Biochemist: A tryptophan sits in one of the loops at this site on the SUKH-4 immunity protein from Micromonosporaceae.

The target sequence, possibly one domain of the protein, is: MLADETQTWQLLRDCDDPDHLEFPADYRQDRANARFNQLAGGLDAAFGGRCLIDRGQDASFHGRIDIPIVASATGRQLTVVISNFGDLAVLAVDNPGVWDDAETAELLHPVDANRIHRALDELGYTLIREDPLWEPYDGTVMYLREHAAKWWERYFDYL

The starting minibinder, 78 residues long, is: MSNVYKVEIVLKSGKKVTWRFESEEEAKELADLVFKVAEEVGDNNVKPEPILKGLEPPYEYIIKLEVSDEVFEALKRR

This is the structural model for those sequences.
């Protein structure tokens, strides 16, 4: 699913469980890993086998796939990041945090976008908008509020 | 599992942008570019903070760089 900004905010709020900082209540590590490995294998094959794949889960971050400059249609790195929560995925040009959503839309080649969107959708991931993730965290997890986190750290990174 | 090499660029807002590399040399090359860009825009306040995570392999090597918005915008144009 490709979420717009309103749908992105709904997902960020709905997935925000104050009792579970790193893993959702129904987390199944074997299933999450298997799905991520299928995604990584599919993207790696589609982009010529030179992707850098990070399976080193930490905090709410599940994994990351870097599509190198030599494989993308525009000569820019593409980065896919997966959360432990909500089937949430982000697609960024270069890296998350470099470009806003409007700039990303201009820099992302449609062929590359369609390949990545299809791979995510076939495996049940939801691609969300990135801009909301850089807003100050105002959710229900007090630890994150007290440390001035962004929504990014709620789902995709450590503090 | 192999060593992980990162450059983490941190903005004044607290926004953190992370590059991953297969080698320490590649990470150092990006850090050198950041210093070069900072010098070009007249901002000499960028200092590297190398961080090693792990007492044994695989290590995580991180070069943390706090930069101004001006340096970051200039870096994006490279």
């Amino acid at each position: 699913m490709l979420a717009d900004e309103t749908q992105t905010w709904q997902l960020l709020r709905d997935c925000d469980d104050p009792d579970h900082l790193e893993f959702p209540a129904d987390y199944r590590q074997d299933r999450a890993n298997a799905r991520f490995n299928q995604l990584a294998g599919g993207l790696d094959a589609a982009f010529g086998g030179r992707c850098l794949i990070d399976r080193g889960q930490d905090a709410s971050f599940h994994g990351r796939i870097d599509i190198p400059i030599v494989a993308s249609a525009t000569g820019r790195q593409l980065t896919v990041v997966i959360s432990n929560f909500g089937d949430l995925a982000v697609l960024a040009v270069d890296n998350p945090g470099v470009w806003d959503d409007a700039e990303t839309a201009e820099l992302l080649h449609p062929v590359d976008a369609n390949r990545i969107h299809r791979a995510l959708d076939e495996l049940g991931y939801t691609l969300i908008r990135e801009d909301p993730l850089w807003e100050p965290y105002d959710g229900t997890v007090m630890y994150l509020r007290e440390h001035a986190a962004k929504w990014w750290e709620r789902y995709f990174d450590y503090l | 599992m192999s060593n992980v090499y990162k450059v983490e660029i941190v903005l004044k807002s607290g926004k953190k942008v992370t590059w991953r590399f297969e080698s320490e040399e590649e990470a150092k090359e990006l850090a050198d570019l950041v210093f070069k860009v900072a010098e070009e825009v007249g901002d000499n306040n960028v200092k590297p903070e190398p961080i090693l995570k792990g007492l044994e392999p695989p290590y995580e090597y991180i070069i943390k760089l706090e930069v101004s918005d001006e340096v970051f915008e200039a870096l994006k144009r490279r």

Structural biologist: Every structure and outcome here reflects how a prediction model sees the interface, and none is a laboratory measurement. Each step mutates the parent, the best binder so far, and is compared with it.

Biochemist: What comes of E to L at position 22, in a loop, with P to V at position 48, in strand 3?

Structural biologist: Predicted binding is stronger, and both mutations carry forward. E22 only grazes target L52, whereas L22 packs against it, a natural pairing of nonpolar side chains. Binder T18 also gains a backbone hydrogen bond to target N95. Position 48 makes no lasting contact, but valine suits strands and may contribute.

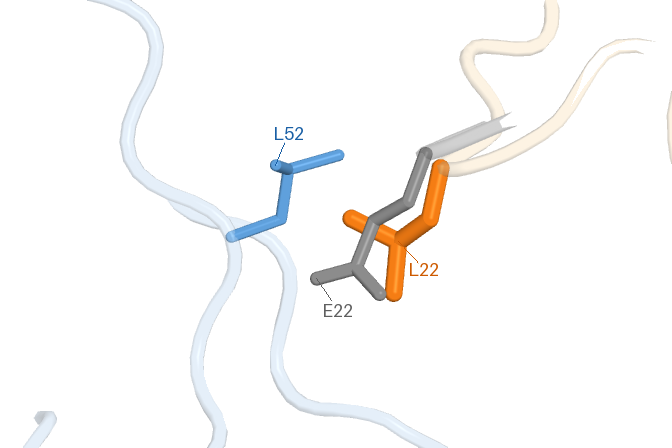
E to L at position 22 beside target L52, with the old side chain gray, the new one orange and target residues blue. Dashes in these pictures mark polar contacts in a single prediction; the discussion ignores those that don't recur across predictions.

Biochemist: And E to I at position 8, in strand 1?

Structural biologist: Predicted binding is weaker. Isoleucine rests against target L159 but cannot replace the glutamate's hydrogen bond to target Y158. A new salt bridge from binder K16 to target E153 apparently does not compensate.

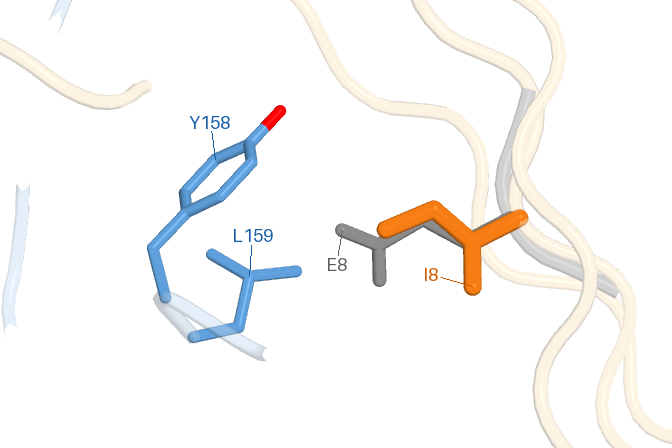
E to I at position 8, with target Y158 and L159.

Biochemist: In strand 2, what about K to L at position 15 and V to T at position 17?

Structural biologist: The pair is predicted to be very damaging, leaving no reliable binding pose. In the parent, both residues touch target G97, and K15 also hydrogen-bonds to its backbone and lies against target W134. Leucine's side chain cannot make that bond, and threonine adds polarity, so either could be responsible.

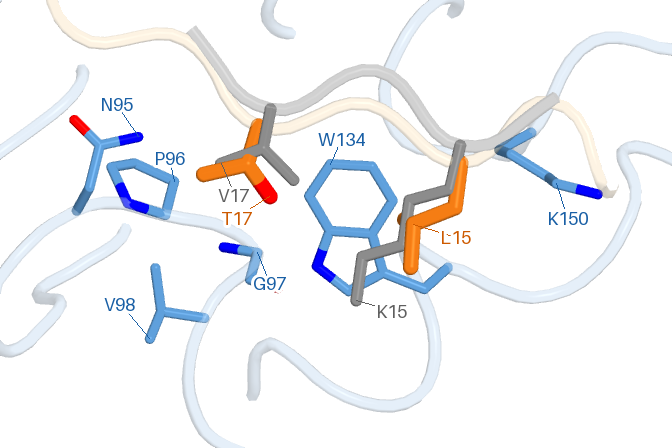
K to L at position 15 and V to T at position 17, overlaid on the parent's pose near target G97 and W134.

Biochemist: What does K to D at position 76, in helix 2, do?

Structural biologist: Predicted binding is far weaker, and the binder's placement becomes uncertain. K76 lies along target V98 and W99, hydrogen-bonds to the V98 backbone and pairs with target E103. Aspartate is probably too short for that packing, and its charge would repel E103.

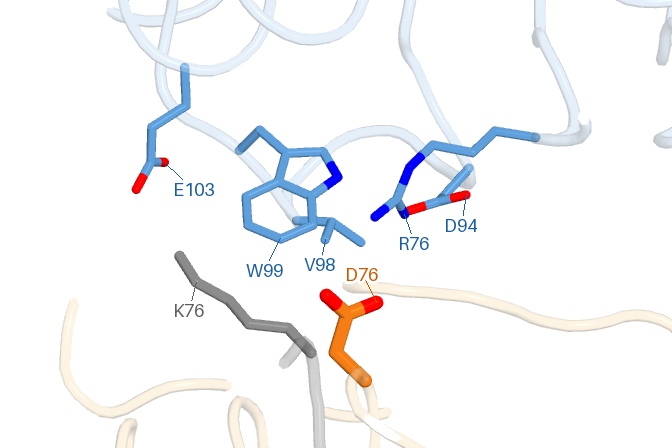
K to D at position 76, with target V98, W99 and E103.

Biochemist: Take T to R at position 18, S to N at position 23 and Y to F at position 61.

Structural biologist: Together they are predicted to be severely damaging, with no dependable pose. T18, in strand 2, makes backbone hydrogen bonds to target R64 and N95, and an arginine there might repel R64. The other two positions lack steady target contacts, though they could affect the fold.

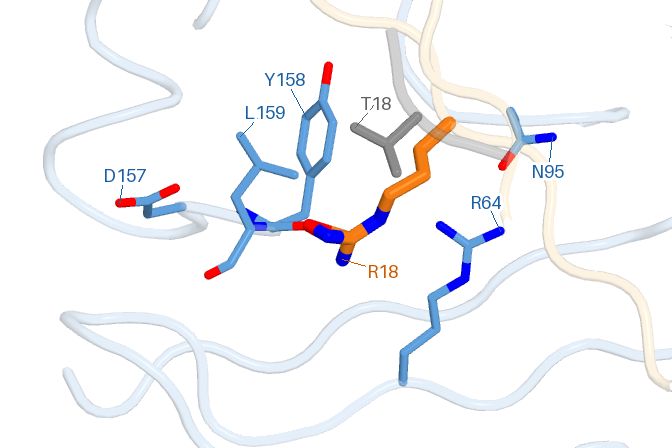
T to R at position 18, with target R64 and N95.

Biochemist: How about two loop mutations, L to M at position 22 and K to L at position 53?

Structural biologist: Much weaker binding is predicted, without a clear pose. Leucine cannot keep K53's salt bridge to target D58, and flexible methionine may fit target L52 less snugly.

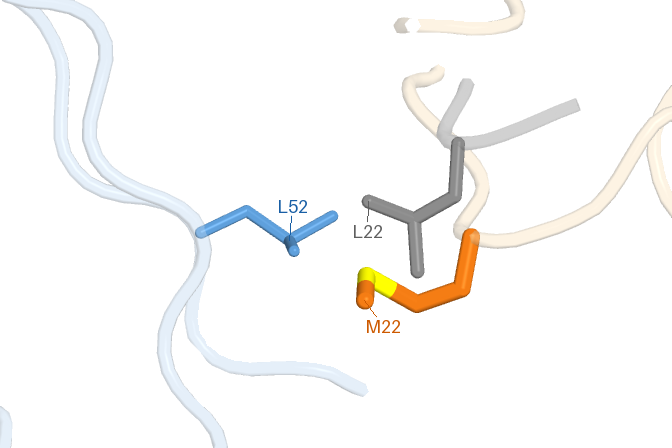
L to M at position 22, beside target L52.

Biochemist: And S to Q at position 13, in a loop, with K to V at position 16, in strand 2?

Structural biologist: Predicted binding is weaker. S13's backbone hydrogen bond to target K150 disappears, as does K16's bond to the backbone of target Y158. V16 merely brushes target N95. The binder shifts toward target Q77, and its K15 leaves target W134, suggesting that the lost bonds help hold it in place.

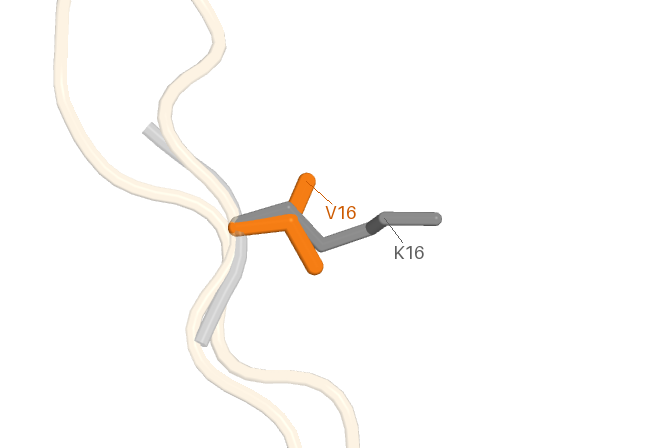
K to V at position 16, with the parent laid onto the new pose.

Biochemist: What follows from T to E at position 18, W to S at position 19 and R to Y at position 20?

Structural biologist: Predicted binding is far weaker, and no trustworthy pose emerges. This stretch of strand 2 gives up the ring that covers target N95 and V98 and the charge that pairs with target D54. Any of the three mutations could contribute.

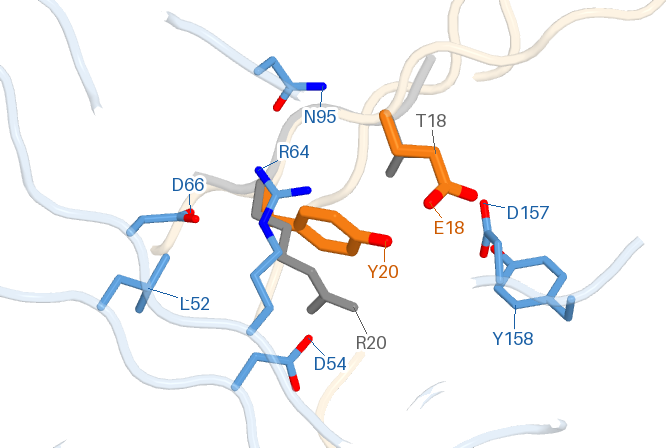
R to Y at position 20 and T to E at position 18, overlaid on the parent's pose near target D54, R64 and N95.

Biochemist: What about E to M at position 8 with R to Q at position 20?

Structural biologist: That step is predicted to be damaging. Q20 trades the salt bridge with target D54 for a hydrogen bond to target D66, while binder K6 takes up D54. M8, like isoleucine, touches target L159 and loses the bond to target Y158, a plausible shared cost.

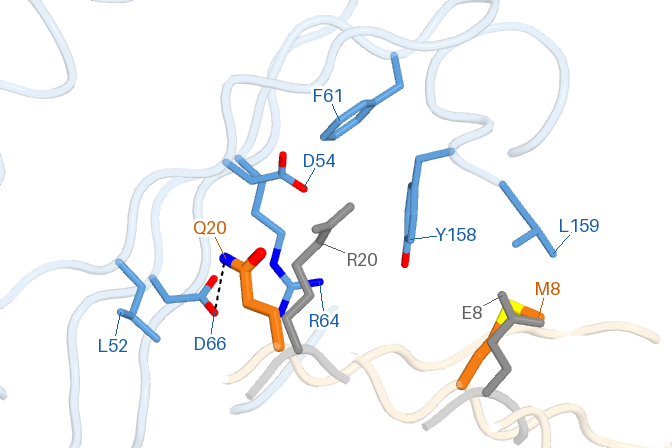
R to Q at position 20 and E to M at position 8, with target D54, D66, Y158 and L159.

Biochemist: And R to L at position 20 alone?

Structural biologist: It is predicted to be advantageous, and joins the parent. Arginine pairs with target D54 but sits near the positive charge of target R64. Leucine packs against both and against target L52, while binder K6 bridges to D54. Less repulsion and more packing probably outweigh two lost contacts, binder T18 with target N95 and binder W19 with target V98.

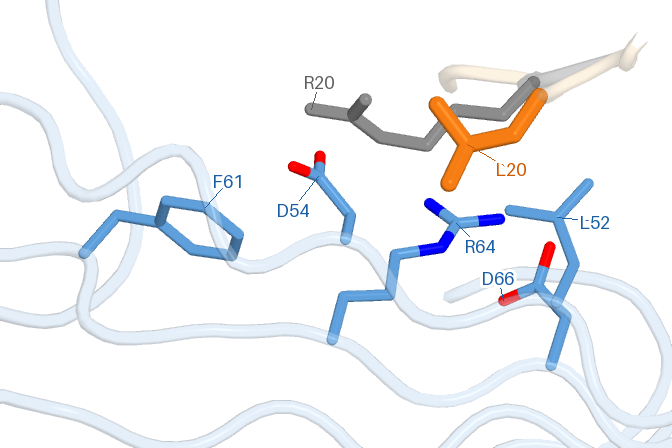
R to L at position 20, with target L52, D54 and R64.

Biochemist: In helix 2, how do F to L at position 72 and K to A at position 76 fare?

Structural biologist: Predicted binding is much weaker, with the pose unresolved. Both original residues lean on target V98. Alanine lacks lysine's reach and hydrogen-bonding tip, a likely cause, although the two mutations are not separated.

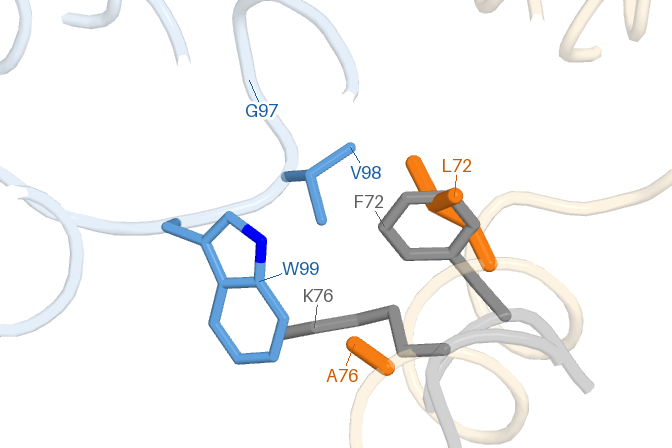
K to A at position 76 and F to L at position 72, with target V98 and W99.

Biochemist: Consider K to S at position 16, L to Q at position 20 and L to E at position 22.

Structural biologist: These are predicted to be highly damaging, and the binder cannot be placed reliably. Both leucines facing target L52 turn polar, and serine cannot form K16's salt bridge with target D157. Both losses may matter.

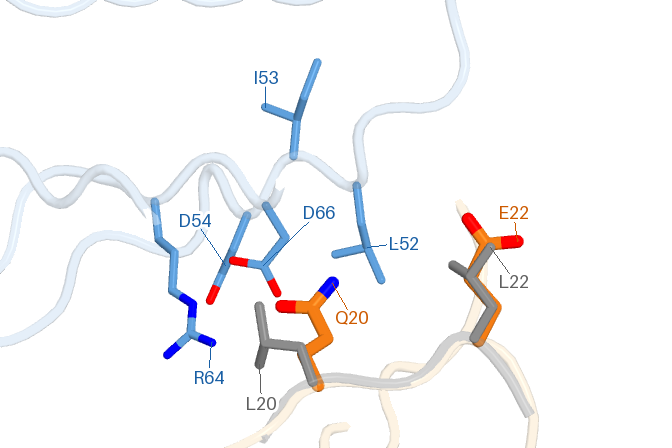
L to Q at position 20 and L to E at position 22, overlaid on the parent's pose near target L52 and D54.

Biochemist: What of L to H at position 20, F to Q at position 72 and K to V at position 76?

Structural biologist: Far weaker binding is predicted, with no settled pose. Two patches are probably disturbed at once: histidine brings polarity beside target L52, while helix 2 loses the side chains that meet target V98 and W99.

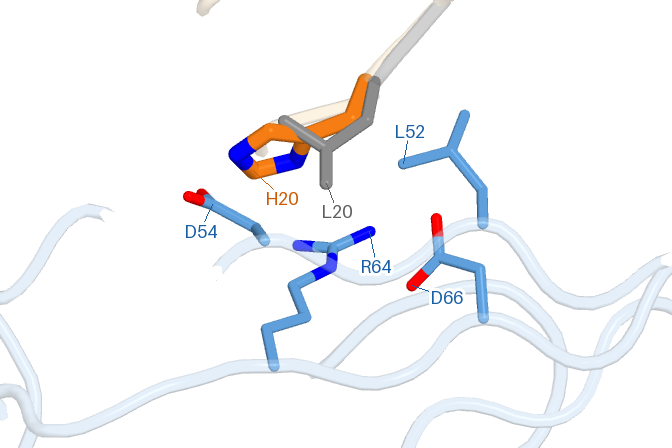
L to H at position 20, overlaid on the parent's pose near target L52, D54 and R64.

Biochemist: And K to R at position 6, L to G at position 22 and K to M at position 76?

Structural biologist: The combination is predicted to be very damaging, leaving the pose in doubt. Arginine keeps the charge that strand 1 offers target D54. However, glycine has no side chain for target L52, and methionine, though long, cannot donate lysine's hydrogen bond to target V98.

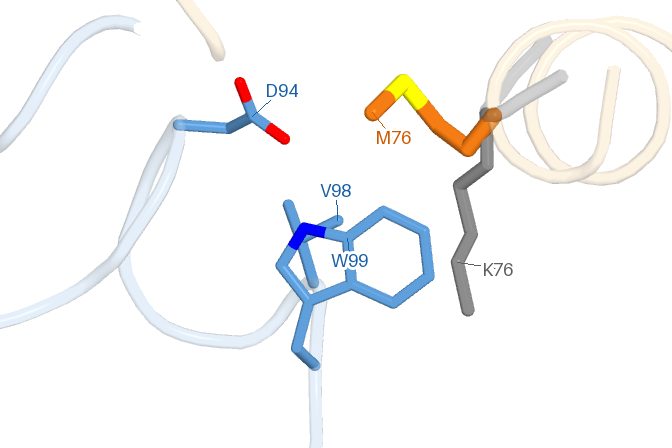
K to M at position 76, with target V98 and W99.

Biochemist: How about L to M at position 20 with I to L at position 62, in strand 4?

Structural biologist: Predicted binding is far weaker. M20 keeps leucine's contacts and adds target D66, while position 62 loses a faint touch on target Y158. Binder E8 lets go of Y158 too, and binder K53 of target D58. These changes do not clearly explain so large a drop.

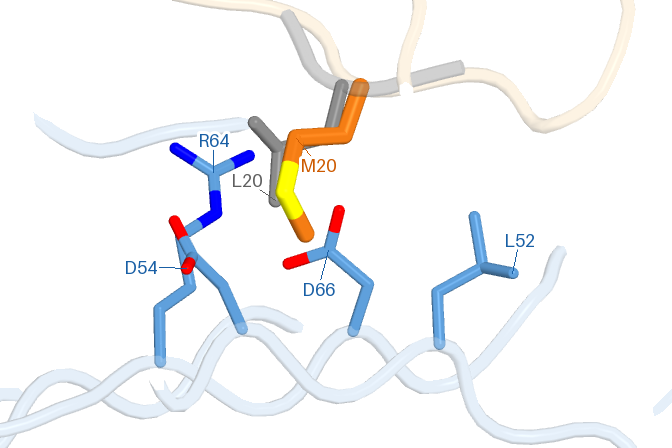
L to M at position 20, with target L52, D54, R64 and D66.

Biochemist: Take V to I at position 4, K to S at position 12 and W to Y at position 19.

Structural biologist: Stronger binding is predicted, so all three stay. In strand 1, the larger I4 reaches target D54, where valine has no steady contact. Y19 preserves aromatic packing against target N95, and loop position 12 remains unengaged. The added packing may help, but no mutation can take sole credit.

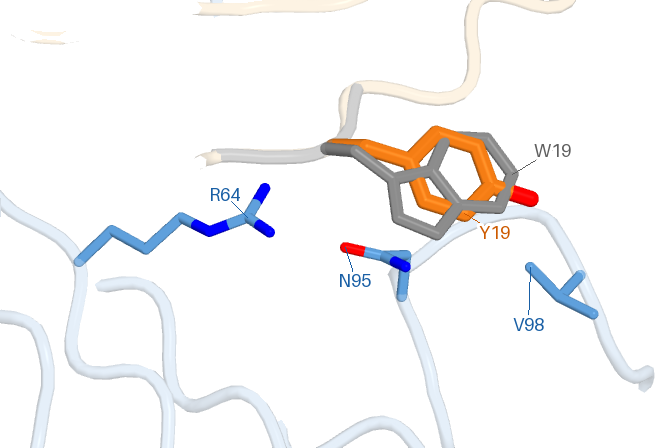
W to Y at position 19, with target R64, N95 and V98.

Biochemist: What about A to M at position 27, in helix 1, with F to I at position 72?

Structural biologist: The pair is predicted to be advantageous and is kept. Neither new residue steadily touches the target, so any benefit seems indirect. As position 72 releases target V98, binder V17 meets it. Binder I4 and K16 gain packing against target L52 and D157, respectively. Binder K6 and K53 lose their salt bridges, but binder E60 no longer crowds the like charge of target D54.

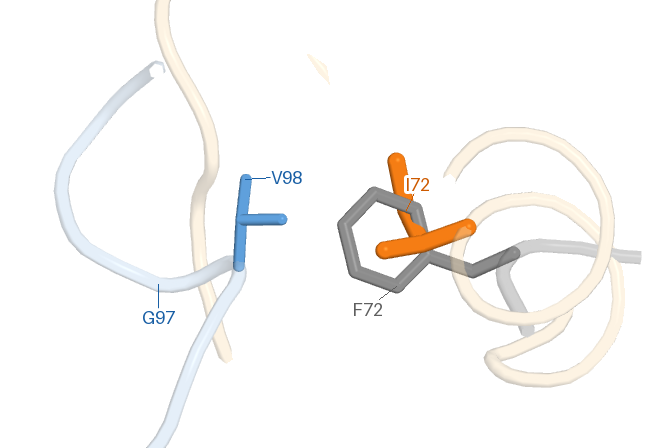
F to I at position 72, with target G97 and V98.

Biochemist: And I to N at position 4 with Y to N at position 19?

Structural biologist: Predicted binding is much weaker, with no convincing pose. Small, polar asparagines presumably cannot replace I4's packing against target L52 and D54, or Y19's against target N95.

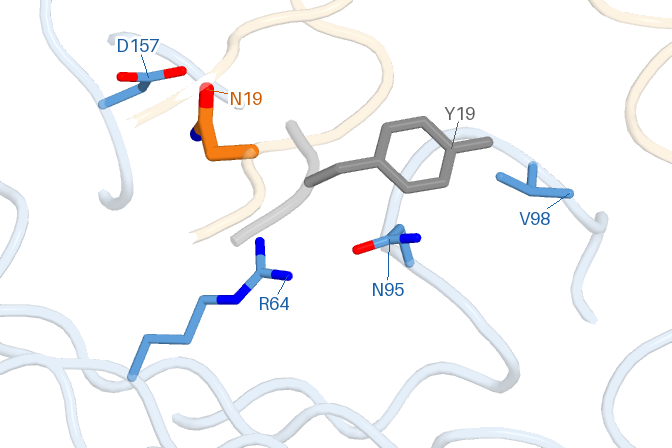
Y to N at position 19, overlaid on the parent's pose near target N95 and V98.

Biochemist: Which design comes out best?

Structural biologist: The one carrying I4, S12, Y19, L20, L22, M27, V48 and I72. Its interface is confidently modelled, and its predicted binding is far stronger than the starting design's.

Its sequence is: MSNIYKVEIVLSSGKKVTYLFLSEEEMKELADLVFKVAEEVGDNNVKVEPILKGLEPPYEYIIKLEVSDEVIEALKRR

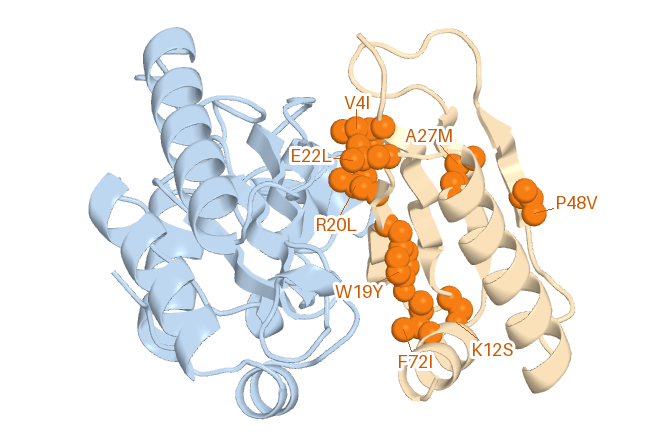
The whole final complex, with the target pale blue, the binder pale orange and side chains that differ from the start as orange spheres.

Biochemist: So what does this target want from a binder?

Structural biologist: The predictions favor an interface centered on binder strand 2, with K15 and V17 against target G97, K16 paired with target D157, T18 making a backbone bond to target R64, and an aromatic ring at position 19 on target N95. Around target L52 and D54 they favor branched, nonpolar side chains at positions 4, 20 and 22, with binder P58 and Y59 meeting target G56 nearby.

Single mutations argue for keeping two polar anchors: binder E8 for target Y158, and binder K76 for target V98, W99 and E103. The predictions disfavor an acid at position 76 and arginine beside target R64. Judging from combined mutations, they also disfavor shrinking position 19 or placing polar side chains against target L52.